Q: The target is a subtilisin inhibitor domain-containing protein from Pseudonocardiaceae: MFRILAATASMLVAAAVPALAESGPEVRLALSVTYYDNTFAVGSLSCSPIGGQHRNPEGACAELYGASGDIAAADREMTRVCPMHYEPVTVRAVGWYGDGIVDYTRTYGNSCVFANSAGQLWNI

The starting binder is a nanobody, numbered sequentially along its chain: QLQLVESGGGLVQAGGSMRLSCAASGSISGYIMGWHRQAPGKQRELVAAIIEQIALYDDSVKGRFTISRDNTKNTVYLQMNSLKVEDTAVYYCARYDTDSNGQPYWGQGTQVTVSS

Here is the predicted structure of the unmutated complex.
Amino acid sequence: MFRILAATASMLVAAAVPALAESGPEVRLALSVTYYDNTFAVGSLSCSPIGGQHRNPEGACAELYGASGDIAAADREMTRVCPMHYEPVTVRAVGWYGDGIVDYTRTYGNSCVFANSAGQLWNI
Amino acid sequence: QLQLVESGGGLVQAGGSMRLSCAASGSISGYIMGWHRQAPGKQRELVAAIIEQIALYDDSVKGRFTISRDNTKNTVYLQMNSLKVEDTAVYYCARYDTDSNGQPYWGQGTQVTVSS
């Protein structure tokens, strides 16, 4: 009868996930989304520090930093086919990204295209 | 309960100017504030919103209207210049909640009438 003492305490050092959304330039944005029926959302985003009236400011800051402040480049690749009818959704961002002024406007052809291609920035 | 009271509306000739005020019964600091308008037979539409010192404008008023705020007085302003007949509407002040379940707090509205 032999004793097996295998105490391998593998301390996996959990790497602290850095708050990467806090590591970029200062961002302050006023945001709006206007739908074809004149319904609308108004919100804001702050990065460094993260905040604002936004449903997911952490995700929006990470997305914006990943695109180096290029809001158009932060749009998602569409994985769905949308109808081609024209019921425009217009988005607006005004403020600054680091030392740069932001004055961004884009119109999506309809709400299906908007929902399936717009970045997390517009989750207000 | 928060109350918003608009004032400063009235009759003005086209090309004229008018300033609207919105007095809040509570703090507006840290909130998005806005002005909306509703013309007869139309839906209420966003005119301007202000987040801290950053302003958004509807394209129809950009360069003519200016939104501002005084957080120490809990007051929001809308300066309207180069007024047009199509600016005729009831103007409403709004405070936007941070809560996704909440509607904006609305004021009672002030009539602006622009005569040609």

A: All structures and outcomes here come from predictions rather than measurements.

Q: What does p.Ile51Met + p.Ile54Phe do in the binder's CDR2?

A: The pair is computed to be unfavorable, so the starting design remains the current lead. Binder Ile51 rests on target Ala30 and Ser44, while Ile54 lies across target Arg28 to Ala30 and Val94 to Trp96. The variant has no reliable placement. Longer or bulkier side chains may fit these strands poorly.

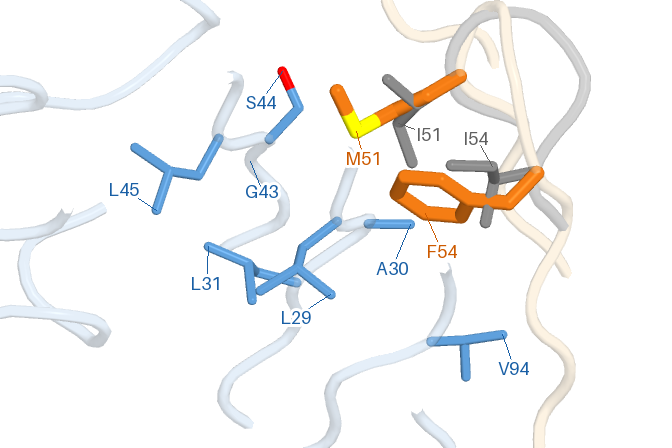
Substitutions p.Ile51Met + p.Ile54Phe, overlaid on the earlier pose near target Ala30, Ser44 and Val94, with old side chains gray, new ones orange and target residues blue. Dashes in these pictures mark polar contacts in a single prediction; the description keeps to bonds found in a majority of the models.

Q: What about p.Ala55Met + p.Leu56Phe?

A: This is computed to be strongly unfavorable. Binder Ala55 only grazes target Val94, but Leu56 sits against target Ala30, Leu31 and Val94. Crowding is plausible, though the variant's position is too uncertain to tell.

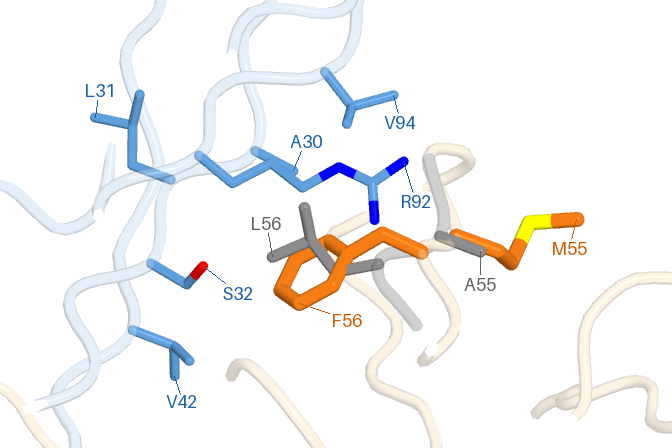
Substitutions p.Ala55Met + p.Leu56Phe near target Ala30, Leu31 and Val94.

Q: And p.Ile32His + p.Thr98Arg, in CDR1 and CDR3?

A: Computed to be strongly favorable, this pair gives the new current lead. Binder Ile32 touches target Val42, Gly43 and Gln53, with a backbone hydrogen bond to Gln53; His32 keeps Val42 and also hydrogen-bonds to Gln53. Binder Arg98 replaces threonine's packing on that glutamine with a backbone hydrogen bond. Binder Ile51 additionally reaches target Val42, and Glu52 bonds to target Ser44. Better polar pairing may help, but this trial cannot divide the credit.

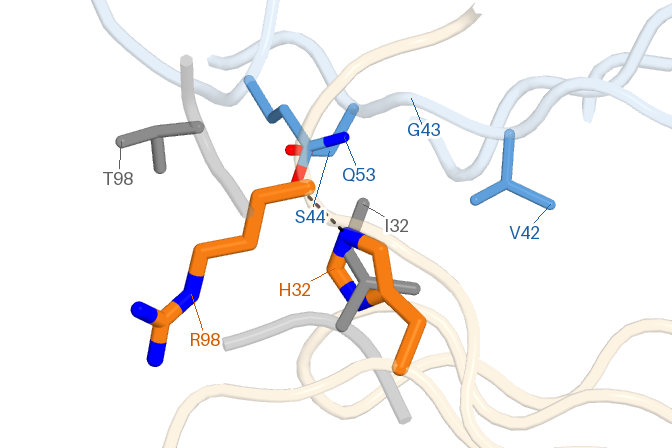
Substitutions p.Ile32His + p.Thr98Arg near target Val42, Ser44 and Gln53.

Q: How does p.Ile51Phe + p.Glu52Leu compare with that design?

A: It is computed to be highly unfavorable. In the current lead, Ile51 meets target Ala30 and Val42, and Glu52 hydrogen-bonds to target Ser44. No dependable arrangement emerges for the variant. A leucine side chain cannot make that bond, and phenylalanine may be too large.

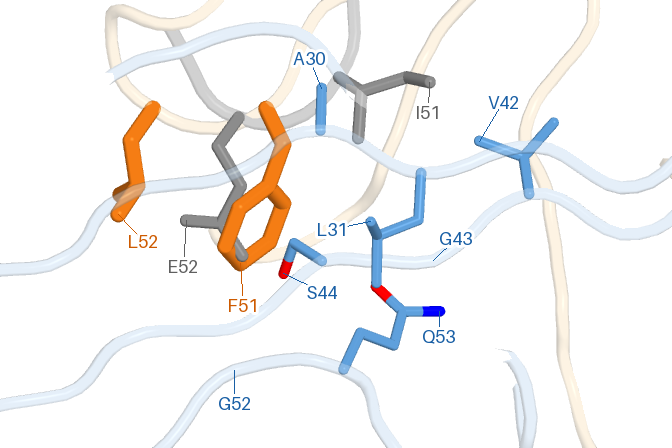
Substitutions p.Ile51Phe + p.Glu52Leu near target Ala30, Val42 and Ser44.

Q: What happens in CDR3 with p.Ser100Asn + p.Gly102Tyr?

A: The combination is computed to be very unfavorable. Binder Ser100 hydrogen-bonds to target Arg55, while Gly102 has no consistent partner. The variant cannot be placed with confidence. Replacing glycine might restrict the loop's shape, but neither substitution is isolated.

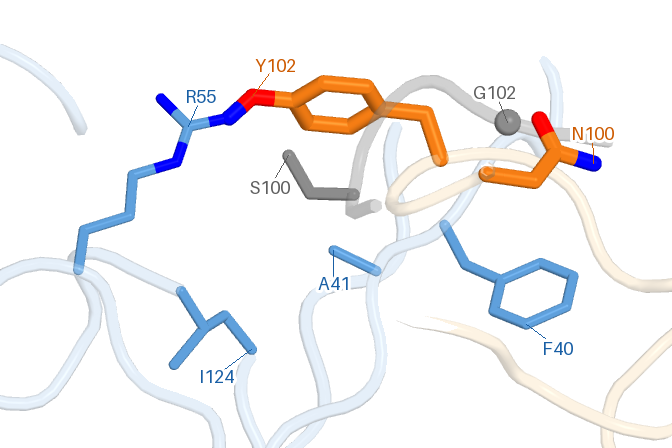
Substitutions p.Ser100Asn + p.Gly102Tyr near target Phe40, Arg55 and Ile124.

Q: How does p.Glu52His + p.Ala55Met fare?

A: It is computed to be unfavorable. Binder His52 keeps glutamate's hydrogen bond to target Ser44 but loses the packing there, and Met55, like alanine, only brushes target Val94. A backbone hydrogen bond from binder Arg44 to target Asn38 also disappears. The added bulk seems to buy nothing.

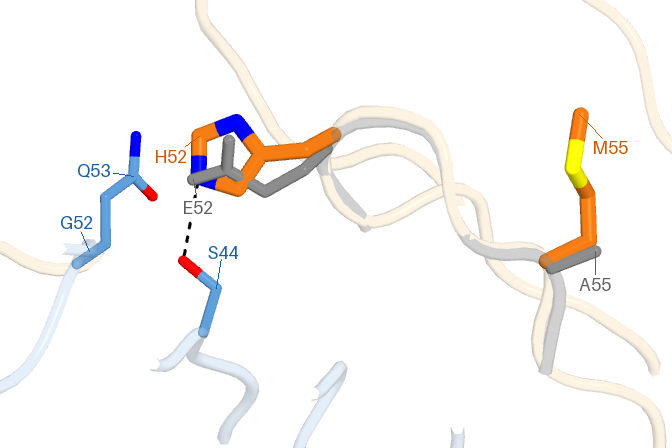
Substitutions p.Glu52His + p.Ala55Met near target Ser44, Gly52 and Gln53.

Q: What of p.Ile51Val + p.Leu56Ile?

A: These are computed to be favorable, and both enter the current lead. Binder Val51 retains target Ala30 and Val42 with one carbon fewer. Binder Ile56 keeps leucine's contacts with target Ala30 and Arg92, exchanging Val94 for Leu31. Compact, branched side chains may settle better against these strands, though either substitution could be responsible.

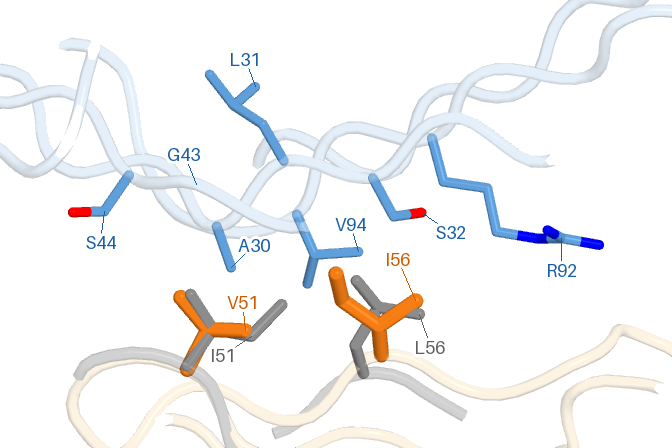
Substitutions p.Ile51Val + p.Leu56Ile near target Ala30, Leu31 and Arg92.

Q: What does p.Tyr96Phe do in CDR3?

A: Removing this one hydroxyl is computed to be strongly unfavorable. Binder Tyr96 lies against target Phe40 and Val42, whereas the Phe96 variant lacks a trustworthy pose. Since the ring is retained, those contacts do not explain the loss.

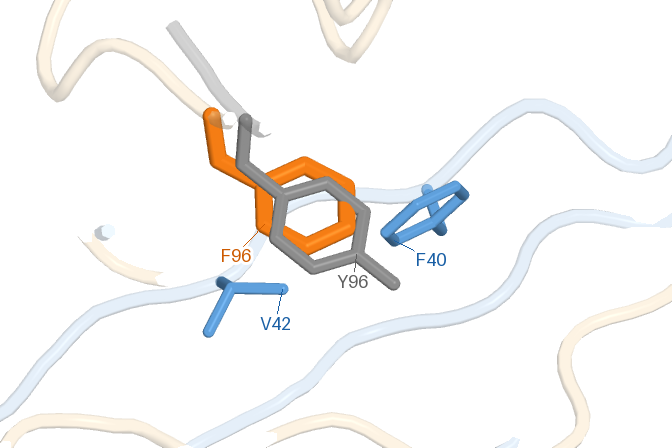
Substitution p.Tyr96Phe near target Phe40 and Val42.

Q: And p.Val51Thr?

A: Threonine is computed to be favorable and joins the current lead. Binder Thr51 keeps target Ala30 but lets go of Val42. Elsewhere, binder Ser100 packs against target Arg55, Asn101 hydrogen-bonds to it, and Trp106 meets target Phe40, while His32 loses its bond to target Gln53. Threonine resembles valine with a hydroxyl replacing one methyl, which may suit a spot near target Ser44.

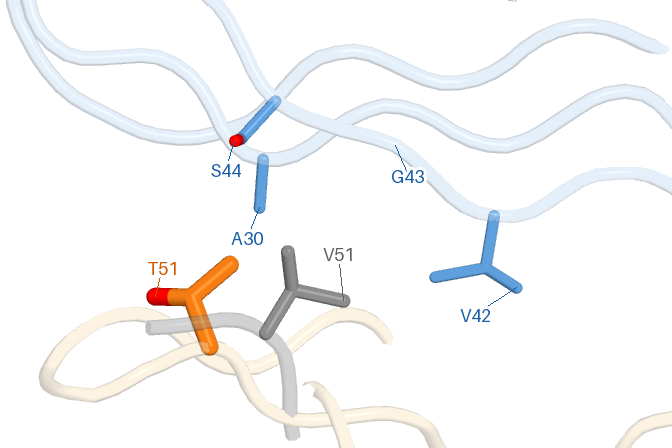
Substitution p.Val51Thr near target Ala30, Val42 and Ser44.

Q: What comes of p.Ile56His + p.Ser100Arg?

A: Together they are computed to be highly unfavorable. In the current lead, Ile56 contacts target Ala30, Ser32 and Val94, and Ser100 touches target Arg55. The variant's placement is uncertain. Histidine may be too polar for that largely nonpolar patch, or the new arginine may repel Arg55.

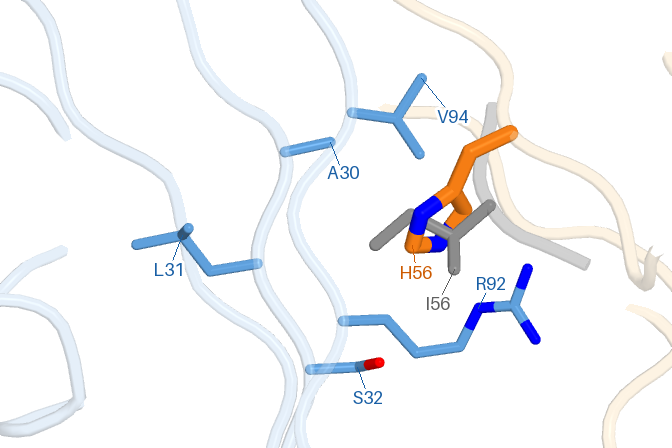
Substitution p.Ile56His near target Ala30, Ser32 and Val94.

Q: How about p.Arg98Tyr?

A: By a wide margin, it is computed to be unfavorable. Binder Tyr98 keeps arginine's packing on target Gln53 and adds target His54, including a hydrogen bond to its backbone. Binder Pro104 also reaches target Phe40. However, binder Ser100 and Asn101 both lose target Arg55, which may outweigh these gains.

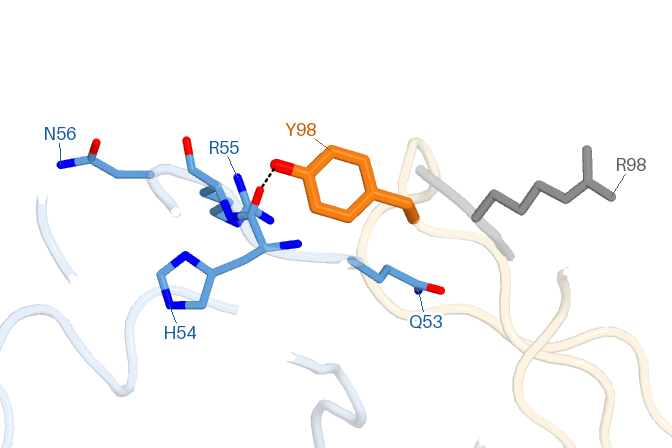
Substitution p.Arg98Tyr near target Gln53, His54 and Arg55.

Q: What does p.Thr51Ile do?

A: Restoring isoleucine is computed to be unfavorable. It adds target Val42 to threonine's Ala30 contact, while binder Ala49 loses Val42. Binder His32 gives up target Gly43 and Ser44 for a hydrogen bond to Gln53, and the framework gains contacts with target Asn38 and Phe40. The larger side chain may shift its neighbors into a poorer fit.

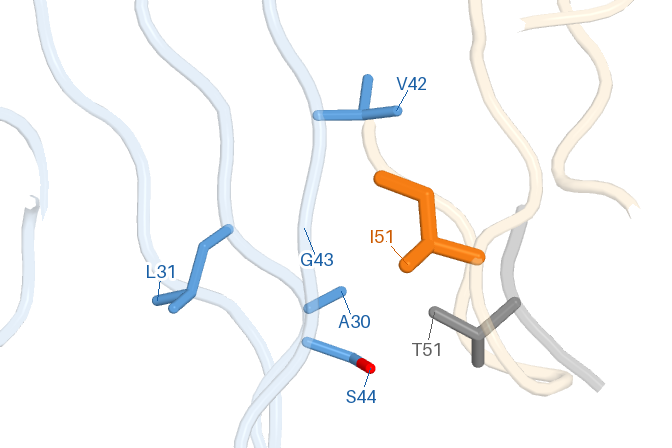
Substitution p.Thr51Ile near target Ala30, Val42 and Ser44.

Q: And the binder pair p.His32Val + p.Gln53Gly?

A: That trial is computed to be unfavorable. Binder Val32 holds target Gly43 and Gln53 but lacks histidine's Val42 contact and Ser44 hydrogen bond. The binder's own Gln53 skims target Trp96, where glycine makes no lasting contact. Binder Asp58 also loses its salt bridge to target Arg92, and binder Lys62 approaches that like charge, a possible electrostatic penalty.

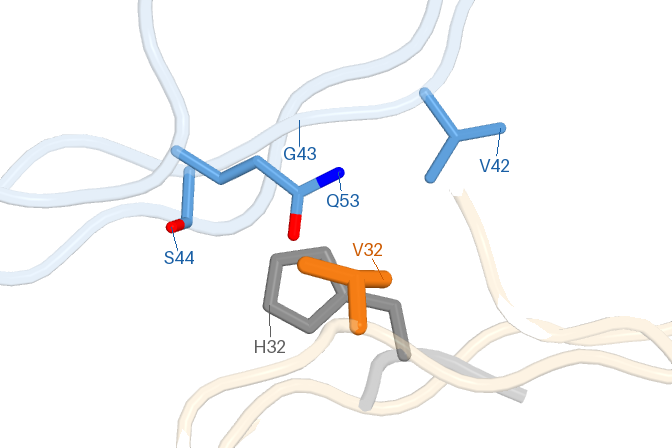
Substitution p.His32Val near target Val42, Gly43, Ser44 and Gln53.

Q: What is the effect of p.Ala55Ile?

A: It is computed to be strongly unfavorable. Either side chain scarcely reaches target Val94, so the cost looks indirect. Binder Ile56 loses target Ser32, and target Arg92 again loses binder Asp58 while coming close to binder Lys62.

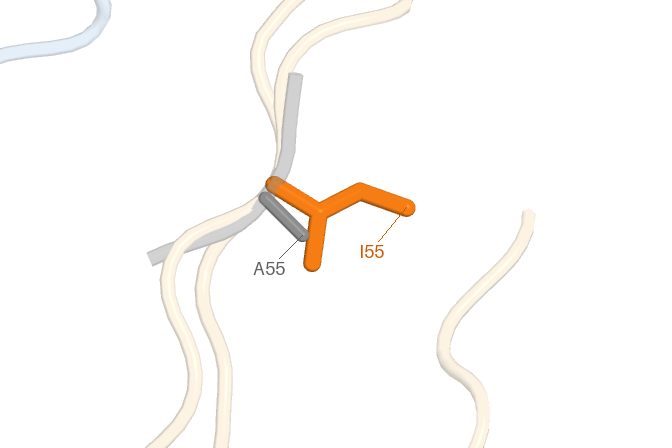
Substitution p.Ala55Ile, with no target residue near enough to draw.

Q: How does p.His32Ile compare?

A: It is computed to be about neutral, so His32 stays. Binder Ile32 covers the same target Val42, Gly43 and Gln53 without the Ser44 hydrogen bond, suggesting that bond is dispensable. This hints that Arg98 matters more in the earlier pair, although the surrounding sequence now differs.

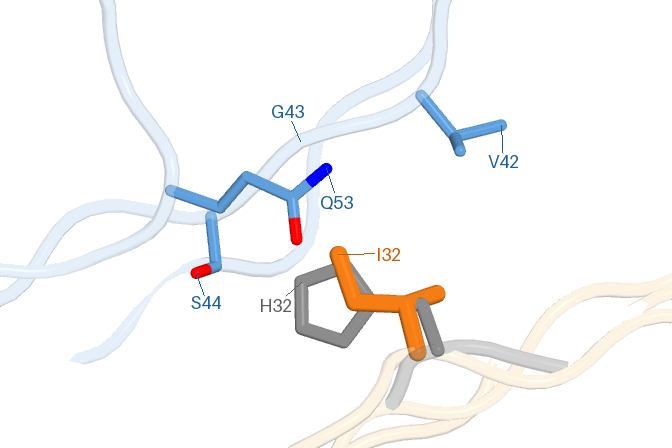
Substitution p.His32Ile near target Val42, Gly43, Ser44 and Gln53.

Q: What about p.Tyr57Asn in CDR2?

A: The computed outcome is essentially unchanged, and Tyr57 is kept. Binder Tyr57 hardly meets target Arg92, while Asn57 makes a backbone hydrogen bond to it, with no evident benefit.

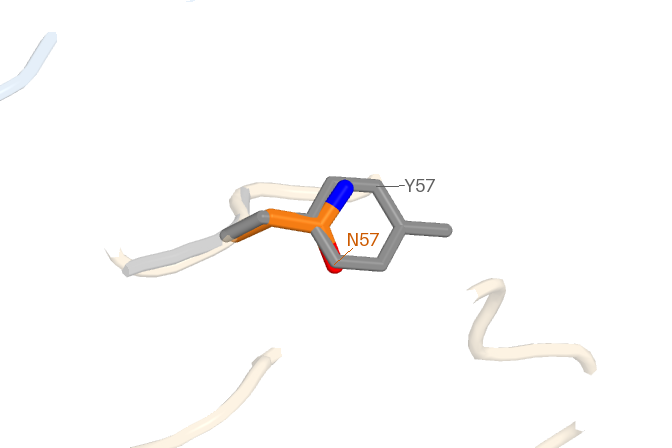
Substitution p.Tyr57Asn, with no target residue near enough to draw.

Q: What happens with p.His32Tyr + p.Ala49Ile?

A: This pair is computed to be very unfavorable. Binder His32 and Ala49 both lean on target Val42, so enlarging both may overfill the space. Without a reliable pose for the variant, that remains an inference.

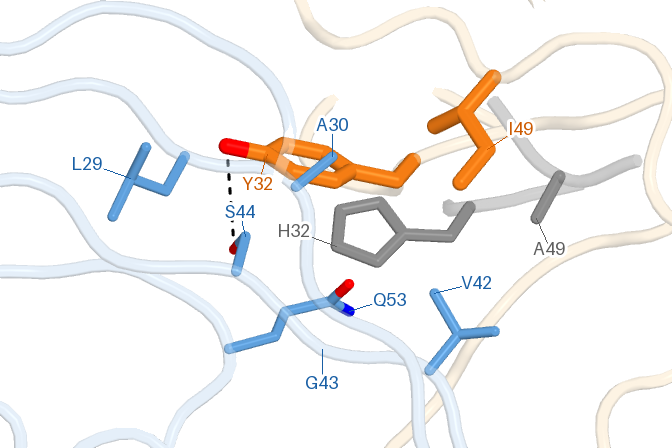
Substitutions p.His32Tyr + p.Ala49Ile near target Val42, Gly43 and Gln53.

Q: And p.Ser100Thr?

A: It is computed to be roughly neutral, leaving the current lead in place. Binder Thr100 keeps serine's packing on target Arg55, adds a hydrogen bond to it and reaches target Ile124. Binder Arg98 loses target Gln53, perhaps offsetting those gains.

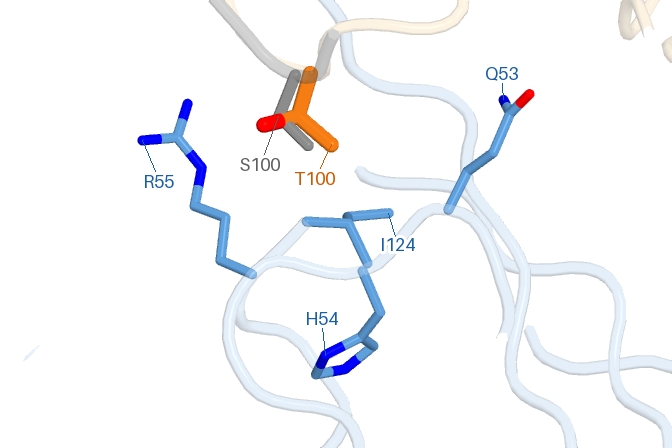
Substitution p.Ser100Thr near target Gln53, Arg55 and Ile124.

Q: Which design ranks highest overall?

A: The one carrying p.Ile32His + p.Ile51Thr + p.Leu56Ile + p.Thr98Arg, computed to be far more favorable than the start: QLQLVESGGGLVQAGGSMRLSCAASGSISGYHMGWHRQAPGKQRELVAAITEQIAIYDDSVKGRFTISRDNTKNTVYLQMNSLKVEDTAVYYCARYDRDSNGQPYWGQGTQVTVSS

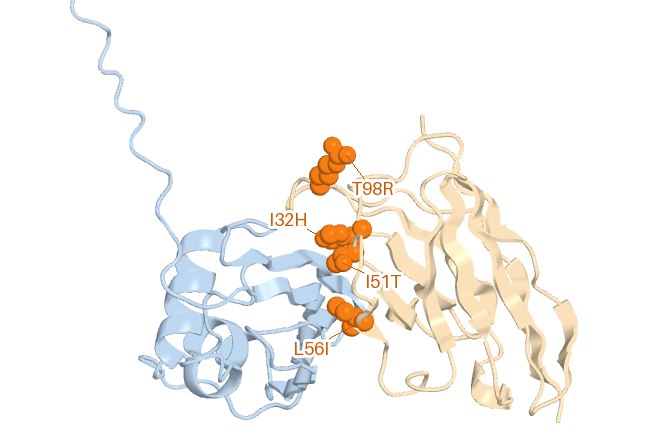
The final complex, with the target pale blue, the binder pale orange and side chains that differ from the start as orange spheres.

Q: What does this target want from a binder?

A: The predictions favor aliphatic binder Ile54 and Ile56 over the target strands around Ala30 and Val94, with small, polar Thr51 alongside. Aromatic binder His36, Tyr96 and Trp106 meet target Phe40, and tyrosine is much preferred to phenylalanine at 96. Histidine and isoleucine serve similarly at binder position 32, against target Val42, Gly43 and Gln53.

Among polar partners, they favor keeping binder Arg98 on target Gln53, and serine or threonine at 100 with Asn101 on target Arg55. Binder Asp58 and Lys62 form salt bridges with target Arg92 and Asp103, respectively.

They disfavor isoleucine at binder positions 51 and 55, and tyrosine at 98. Bulkier residues at 32, 49, 54, 56 and 102, and positive charge at 100, also look risky, though that evidence comes only from paired substitutions.